Design review of a minibinder against a DUF2493 domain-containing protein

The target is a DUF2493 domain-containing protein from Clostridiales Family XVII. Incertae Sedis, or possibly one domain of it: MWRIIICGSRHWTDPAPIARVIQALPPDTVVITGGAPGADALAHRLALQRGLRTGVFPAAWATEGRRAGPLRNQRMLEAGADAVYAFRCPGASPGTDHMVRIARAAHVPVRVITPDLPEPQGDTPLTAR

The starting design is a minibinder of 63 residues: QIVMYEYPLTIEAFEEKFRNDPDFRAFIRNPYQGPPIINLSDEEVLALIRKDMLLVADYLRSQ

The site spans strand, loop and helical surfaces. The binder's N-terminal loop runs beside the target strand from Thr54 to Phe57, then crosses target His44 and Leu48. Its second helix and the following loop meet the target loops around Pro37 and Trp61. Its third helix lies against target Arg45, Leu46 and Gln49 and reaches the stretch from Thr13 to Ala19.

All structures and binding effects here are model predictions, and experiments might show otherwise. Each trial makes one mutation in the current lead, the best design up to that point.

Trial 1 is Y7L, and for this variant the interface is predicted to bind worse. Tyr7, in the binder's N-terminal loop, rests against target His44 and Leu48, whereas leucine keeps only Leu48. The shorter side chain probably cannot span both as the ring does. New contacts from binder Leu55 and Val56 to target Leu42 do not compensate, and Tyr7 stays.

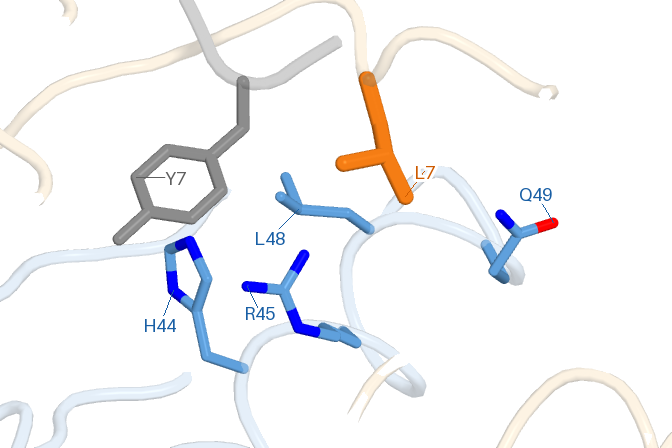
Y7L, with the old side chain in gray, the new one in orange, and target His44, Arg45, Leu48 and Gln49 in blue. Throughout, dashed lines are the polar contacts of just the one model drawn; the text goes by what most predictions agree on, which may be fewer bonds.

Trial 2 looks at P35L, and the prediction is sharply reduced binding. Pro35, in the loop after the binder's second helix, sits against target Trp61. Leucine leaves that tryptophan and only grazes target Arg10. Proline both fits well against aromatic rings and restrains the backbone, and either property may matter here.

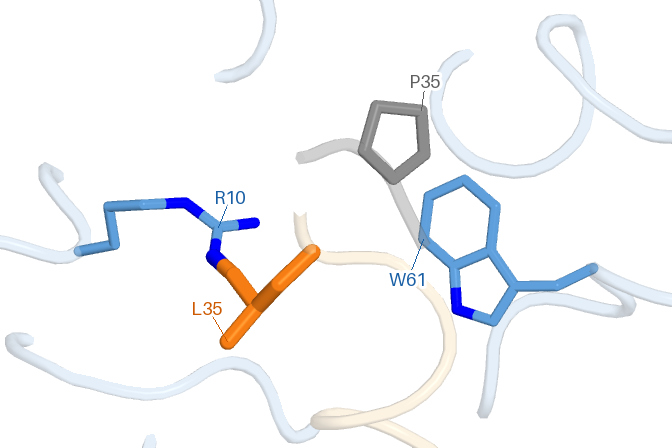
P35L beside target Arg10 and Trp61.

When I37E is modeled in trial 3, the complex is stabilized. Neither residue at this binder loop position holds a steady target contact, so direct contacts do not explain the gain. Elsewhere, binder Leu9 and Pro31 gain backbone hydrogen bonds to target Arg45 and Arg10 respectively, and binder Tyr7 reaches target Val56. Binder Ile2 loses target Gly55, while binder Val3 loses target Pro58 and its backbone hydrogen bond with Val56. I37E is carried forward.

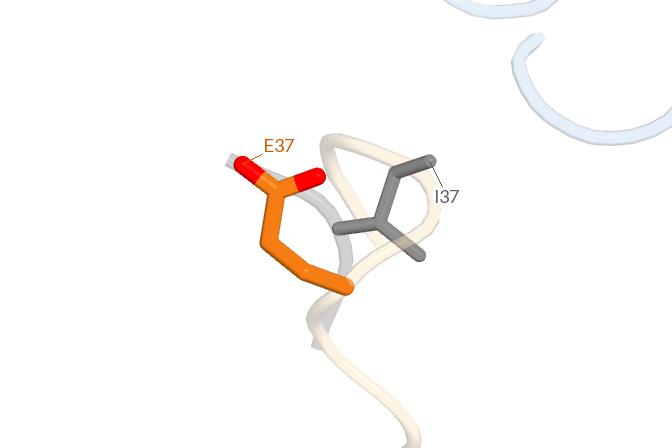
I37E, with the old binder laid onto the new pose and no target residue close enough to draw.

Incorporating L60Y in trial 4 is expected to reduce affinity greatly. Leu60, in the binder's third helix, contacts target Gln49, and tyrosine adds target Leu46. Binder Val3 regains its backbone bond, but binder Asp52 loses target Leu42. The bulkier ring may disturb the seating of the helix, and leucine is retained.

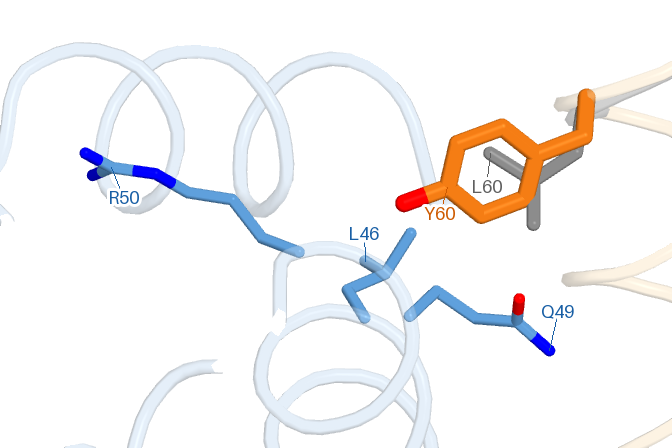
L60Y with target Leu46, Gln49 and Arg50.

For the M4F variant in trial 5, the computed interface binds better. In the current lead, Met4 of the N-terminal loop has no stable partner, whereas phenylalanine lies across target Val30, Arg53, Thr54 and Gly55. Binder Ile2 recovers target Gly55, and binder Val3 recovers target Pro58 and the backbone bond with Val56, although binder Tyr7 loses target Val56 and binder Pro31 loses target Pro58. The broad, rigid ring plausibly anchors the loop along the strand. M4F joins I37E in the current lead.

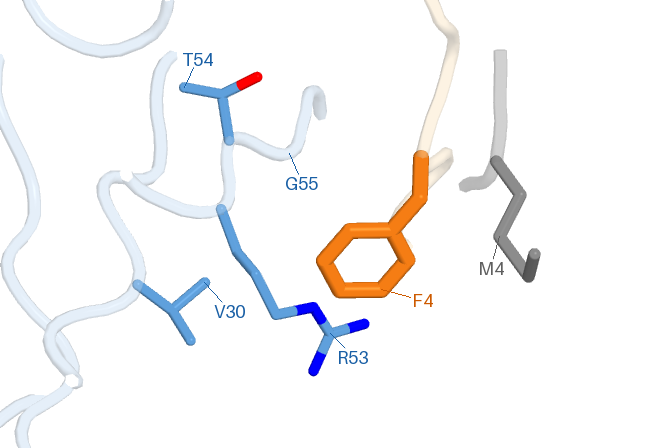
M4F with target Val30, Arg53, Thr54 and Gly55.

Trial 6 tests M53K, and the predicted call is a large loss of binding. Met53, in the binder's third helix, lies against target Arg45. The lysine variant cannot be placed reliably, so its contacts are unknown. Repulsion between lysine and arginine is a reasonable guess, and the mutation is dropped.

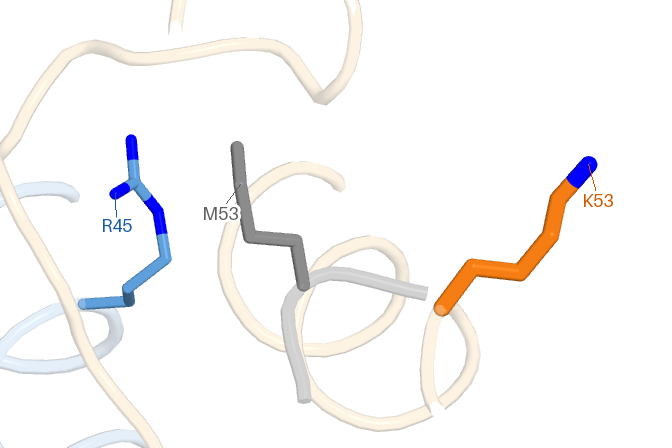
M53K near target Arg45, with the variant laid onto the earlier design's pose.

With Y7M modeled in trial 7, the complex is strongly destabilized. Methionine touches target His44 and Leu48 just as tyrosine does, so the list of partners does not explain the result. Since leucine also falls short here, the flat aromatic ring or its hydroxyl may supply something that general hydrophobicity cannot.

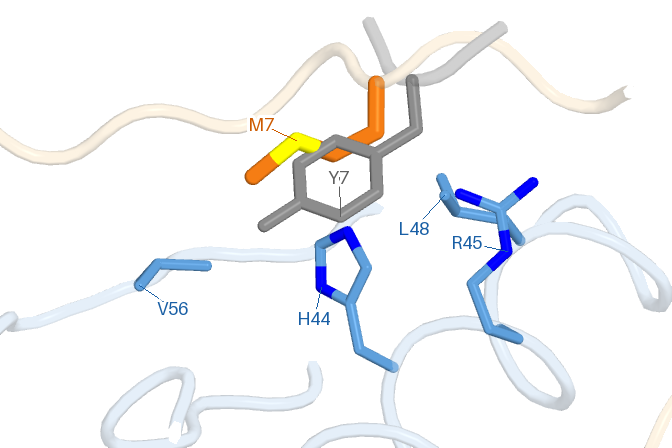
Y7M with target His44, Arg45, Leu48 and Val56.

Introducing N30Y in trial 8 is predicted to lower affinity substantially. Asn30, in the binder's second helix, hydrogen bonds to the backbone of target Ala59 and uses its own backbone to bond with target Trp61. Tyrosine trades these bonds for packing against target Pro58, Ala59 and Ala60, which suggests that this loop prefers a compact polar partner. Also lost are binder Val3's contact with target Pro58, binder Tyr32's backbone bond to target Arg10, and a salt bridge that the current lead's Glu37 makes with target Arg66.

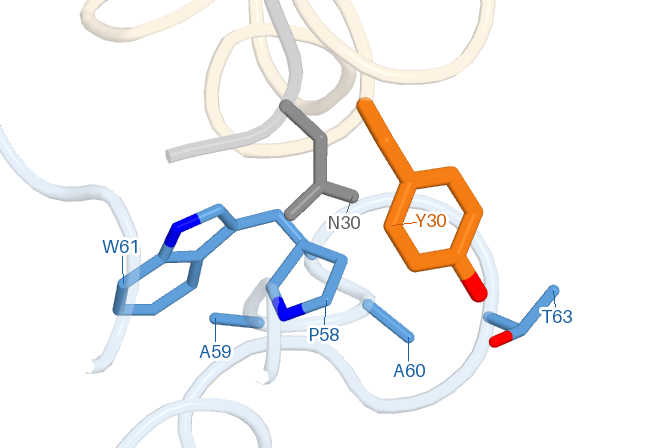
N30Y with target Pro58, Ala59, Ala60, Trp61 and Thr63.

For F4L, in trial 9, the interface is predicted to bind less well. Where binder Phe4 covers target Val30, Arg53, Thr54 and Gly55, leucine only brushes the last two. Binder Pro31 gains target Pro58 as binder Val3 loses it, and the Glu37 salt bridge disappears. Leucine seems too short to cover the patch, so Phe4 stays.

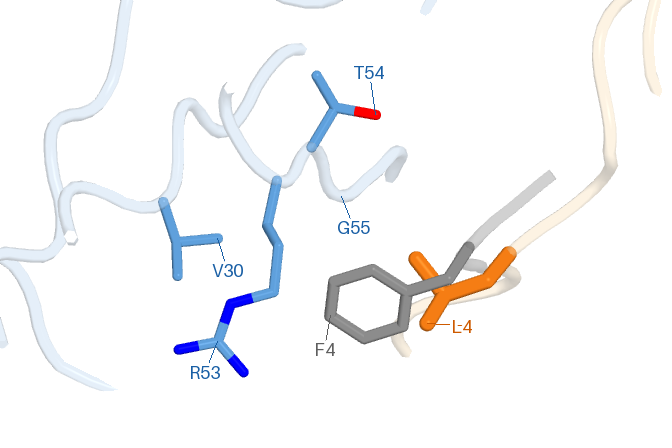
F4L with target Val30, Arg53, Thr54 and Gly55.

Trial 10 examines Q1Y, and the prediction is much weaker binding. The binder's terminal glutamine lightly touches target Val56, Phe57 and Pro58, while tyrosine skims Phe57 alone. Binder Ile2 and Val3 lose target Gly55 and Pro58 respectively. With so little direct contact at stake, the cost may come from displacing these neighbors.

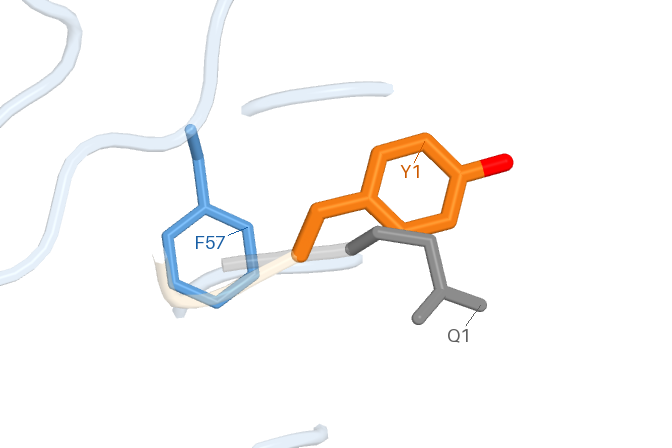
Q1Y beside target Phe57.

When Y32H is modeled in trial 11, the complex is markedly destabilized. Tyr32, in the binder's second helix, rests on target Pro37 and makes a backbone hydrogen bond to target Arg10. Histidine keeps the proline contact without that bond, and binder Glu37 loses its salt bridge. The smaller, more polar ring may hold the backbone less well in position.

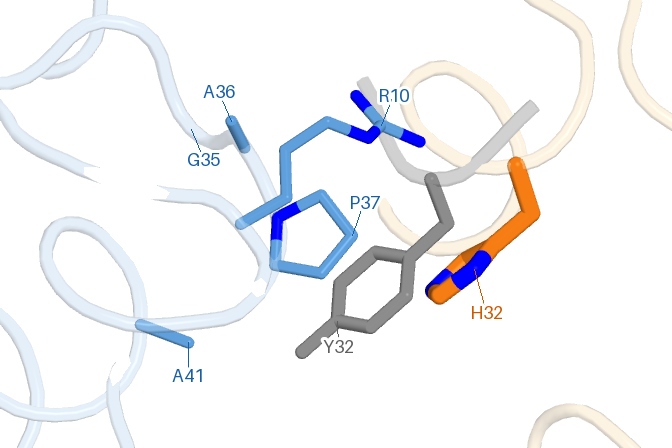
Y32H with target Arg10, Gly35, Ala36, Pro37 and Ala41.

Incorporating Q33N in trial 12 is expected to boost affinity. Gln33, in the binder's second helix, has no lasting target contact, and the shorter asparagine just grazes target Arg10, which is too little to explain the gain. The salt bridge from binder Glu37 to target Arg66 is lost here too, so it appears dispensable. The current lead now carries M4F, Q33N and I37E.

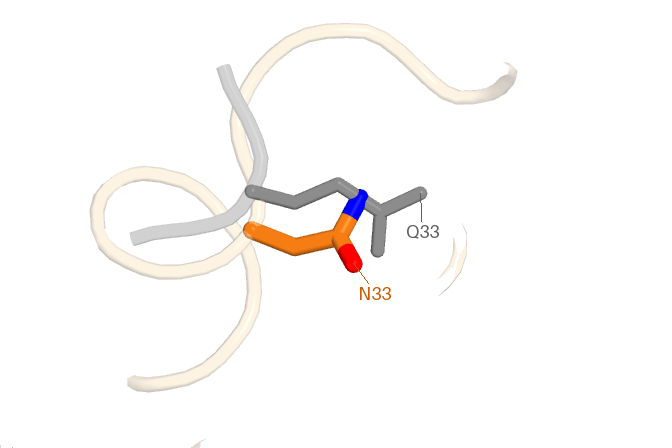
Q33N, with no target residue close enough to draw.

For the Y32R variant in trial 13, the modeled interface binds far worse. Binder Tyr32 now contacts target Ala36 as well as Pro37 and still bonds to target Arg10, while arginine retains only Pro37. Hydrogen bonds from binder Pro31 to target Arg10 and from binder Asp52 to the backbone of target Gly38 also vanish. As with histidine, losing the tyrosine's fit is a likely cause, and a positive charge near target arginines may add to it.

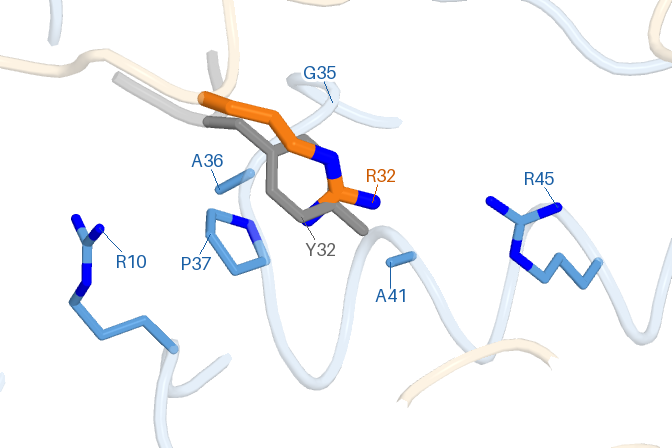
Y32R with target Arg10, Gly35, Ala36, Pro37, Ala41 and Arg45.

Trial 14 looks at F4M, a return to the starting residue, and predicted binding falls steeply. Methionine keeps target Thr54 and Gly55 but gives up Val30 and Arg53. Binder Ile2 also loses target Ile32, and binder Tyr32 loses target Ala36. Together with the leucine result, this points to the value of a wide aromatic surface here.

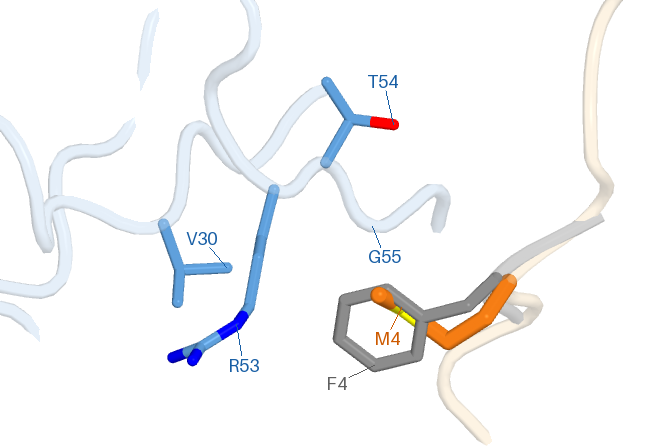
F4M with target Val30, Arg53, Thr54 and Gly55.

When Y7M is modeled again in trial 15, now alongside Q33N, the complex is destabilized, though less severely than before. Both side chains contact target His44 and Leu48, and the only loss is between binder Tyr32 and target Ala36. The preference for tyrosine thus holds in both backgrounds, perhaps through a closer fit to the same partners.

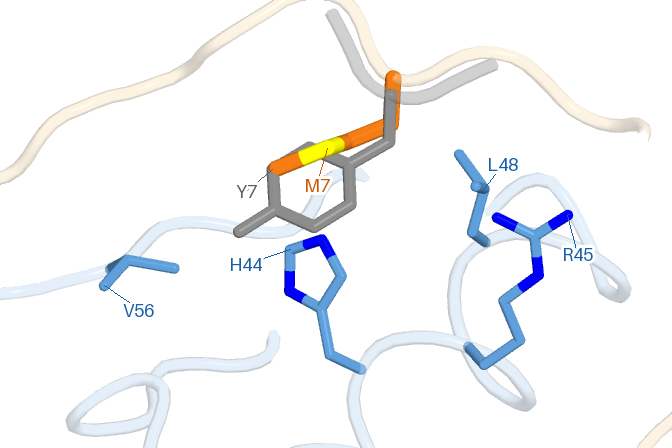
Y7M beside target His44, Arg45, Leu48 and Val56.

Introducing P8A in trial 16 is predicted to cut affinity sharply. Pro8, in the binder's N-terminal loop, hydrogen bonds through its backbone to target Arg45. The alanine variant yields no dependable binding arrangement. Alanine could accept the same bond, so proline's contribution may be to hold the loop in shape.

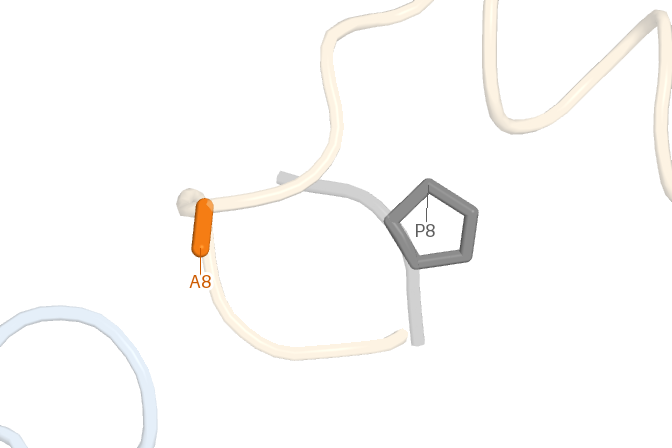
P8A, with the variant laid onto the earlier design's pose and no target residue close enough to draw.

For P35I, in trial 17, the interface is computed to bind far worse. Binder Pro35 lies against target Trp61 in the current lead, but with isoleucine the binder's placement becomes uncertain. Neither isoleucine nor leucine substitutes for it, suggesting that proline's ring shape or stiffness counts for more than hydrophobic bulk.

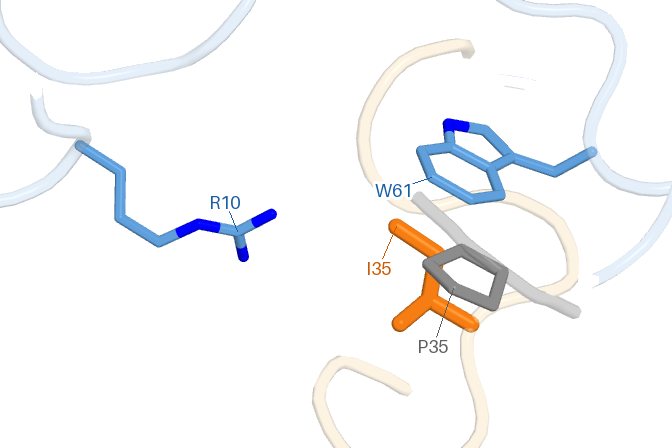
P35I with target Arg10 and Trp61.

Trial 18 tests G34A, and the predicted call is reduced binding. Gly34, in the loop after the binder's second helix, only skims target Trp61, and alanine makes fuller contact. However, binder Asn30 loses its backbone bond to that tryptophan, and binder Tyr32 loses target Ala36. The methyl group may crowd the site or restrict a turn that glycine allows.

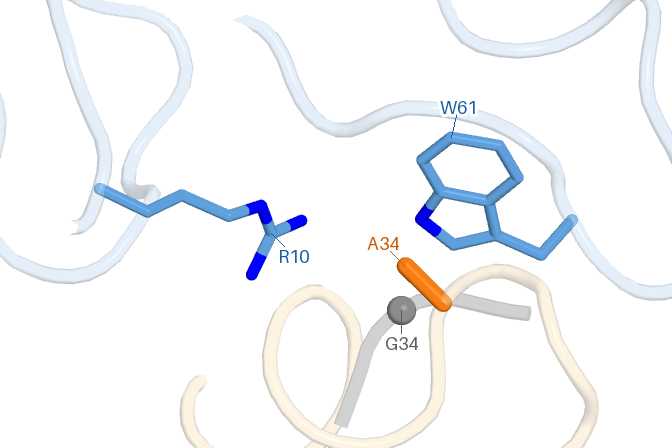
G34A with target Arg10 and Trp61.

With I2M modeled in trial 19, the complex is greatly destabilized. Both side chains contact target Ile32, Gly55 and Phe57, so local contacts offer no clear reason. Farther away, binder Pro8 loses its bond to target Arg45, and binder Tyr32 loses target Ala36. Branched isoleucine may steady the N-terminal loop better than flexible methionine.

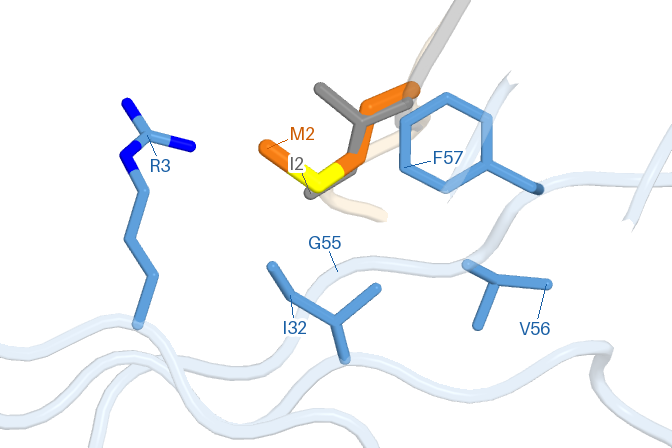
I2M with target Arg3, Ile32, Gly55, Val56 and Phe57.

The best design overall comes from trial 12 and carries M4F, Q33N and I37E. It is predicted to bind far better than the start, with a confidently modeled interface.

Its sequence is: QIVFYEYPLTIEAFEEKFRNDPDFRAFIRNPYNGPPEINLSDEEVLALIRKDMLLVADYLRSQ

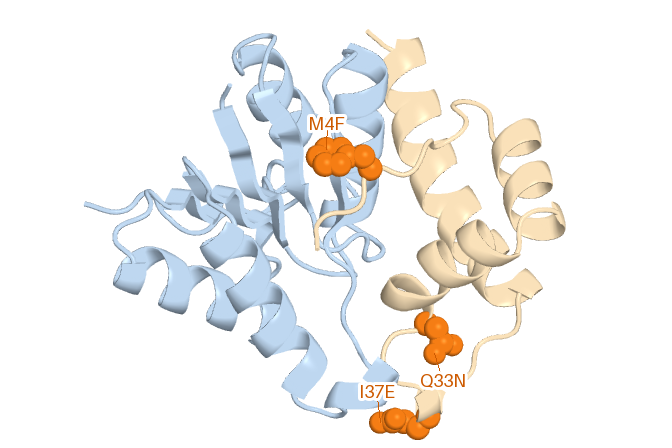
The final complex, with the target in pale blue, the binder in pale orange, and side chains that differ from the start as orange spheres.

The predictions favor a binder whose N-terminal loop lies closely along the target strand. That means branched Ile2 against target Ile32, Gly55 and Phe57, a backbone hydrogen bond from Val3 to target Val56, and aromatic Phe4 across target Val30 and Arg53 to Gly55. Tyrosine is preferred at binder position 7, over target His44 and Leu48, and proline at position 8, beside target Arg45.

At the target's loops, the predictions favor small, polar Asn30 for target Ala59 and Trp61, Tyr32 for target Arg10, Ala36 and Pro37, and Gly34 followed by Pro35 next to target Trp61. Binder Asn33 and Glu37 help for reasons the contacts leave unclear. On the binder's third helix, uncharged Met53 suits target Arg45 and moderately sized Leu60 suits target Gln49. Binder Asp52, Leu55, Val56 and Tyr59 complete that face but are untested.

The changes to avoid, on these predictions, are aliphatic replacements for the binder's Phe4 and Tyr7, methionine at position 2, histidine or arginine at 32, lysine at 53, and bulky tyrosine at 1, 30 or 60. Binder Pro8, Gly34 and Pro35 are best preserved, and added packing is not favored where it costs an existing hydrogen bond at the target's Trp61 loop.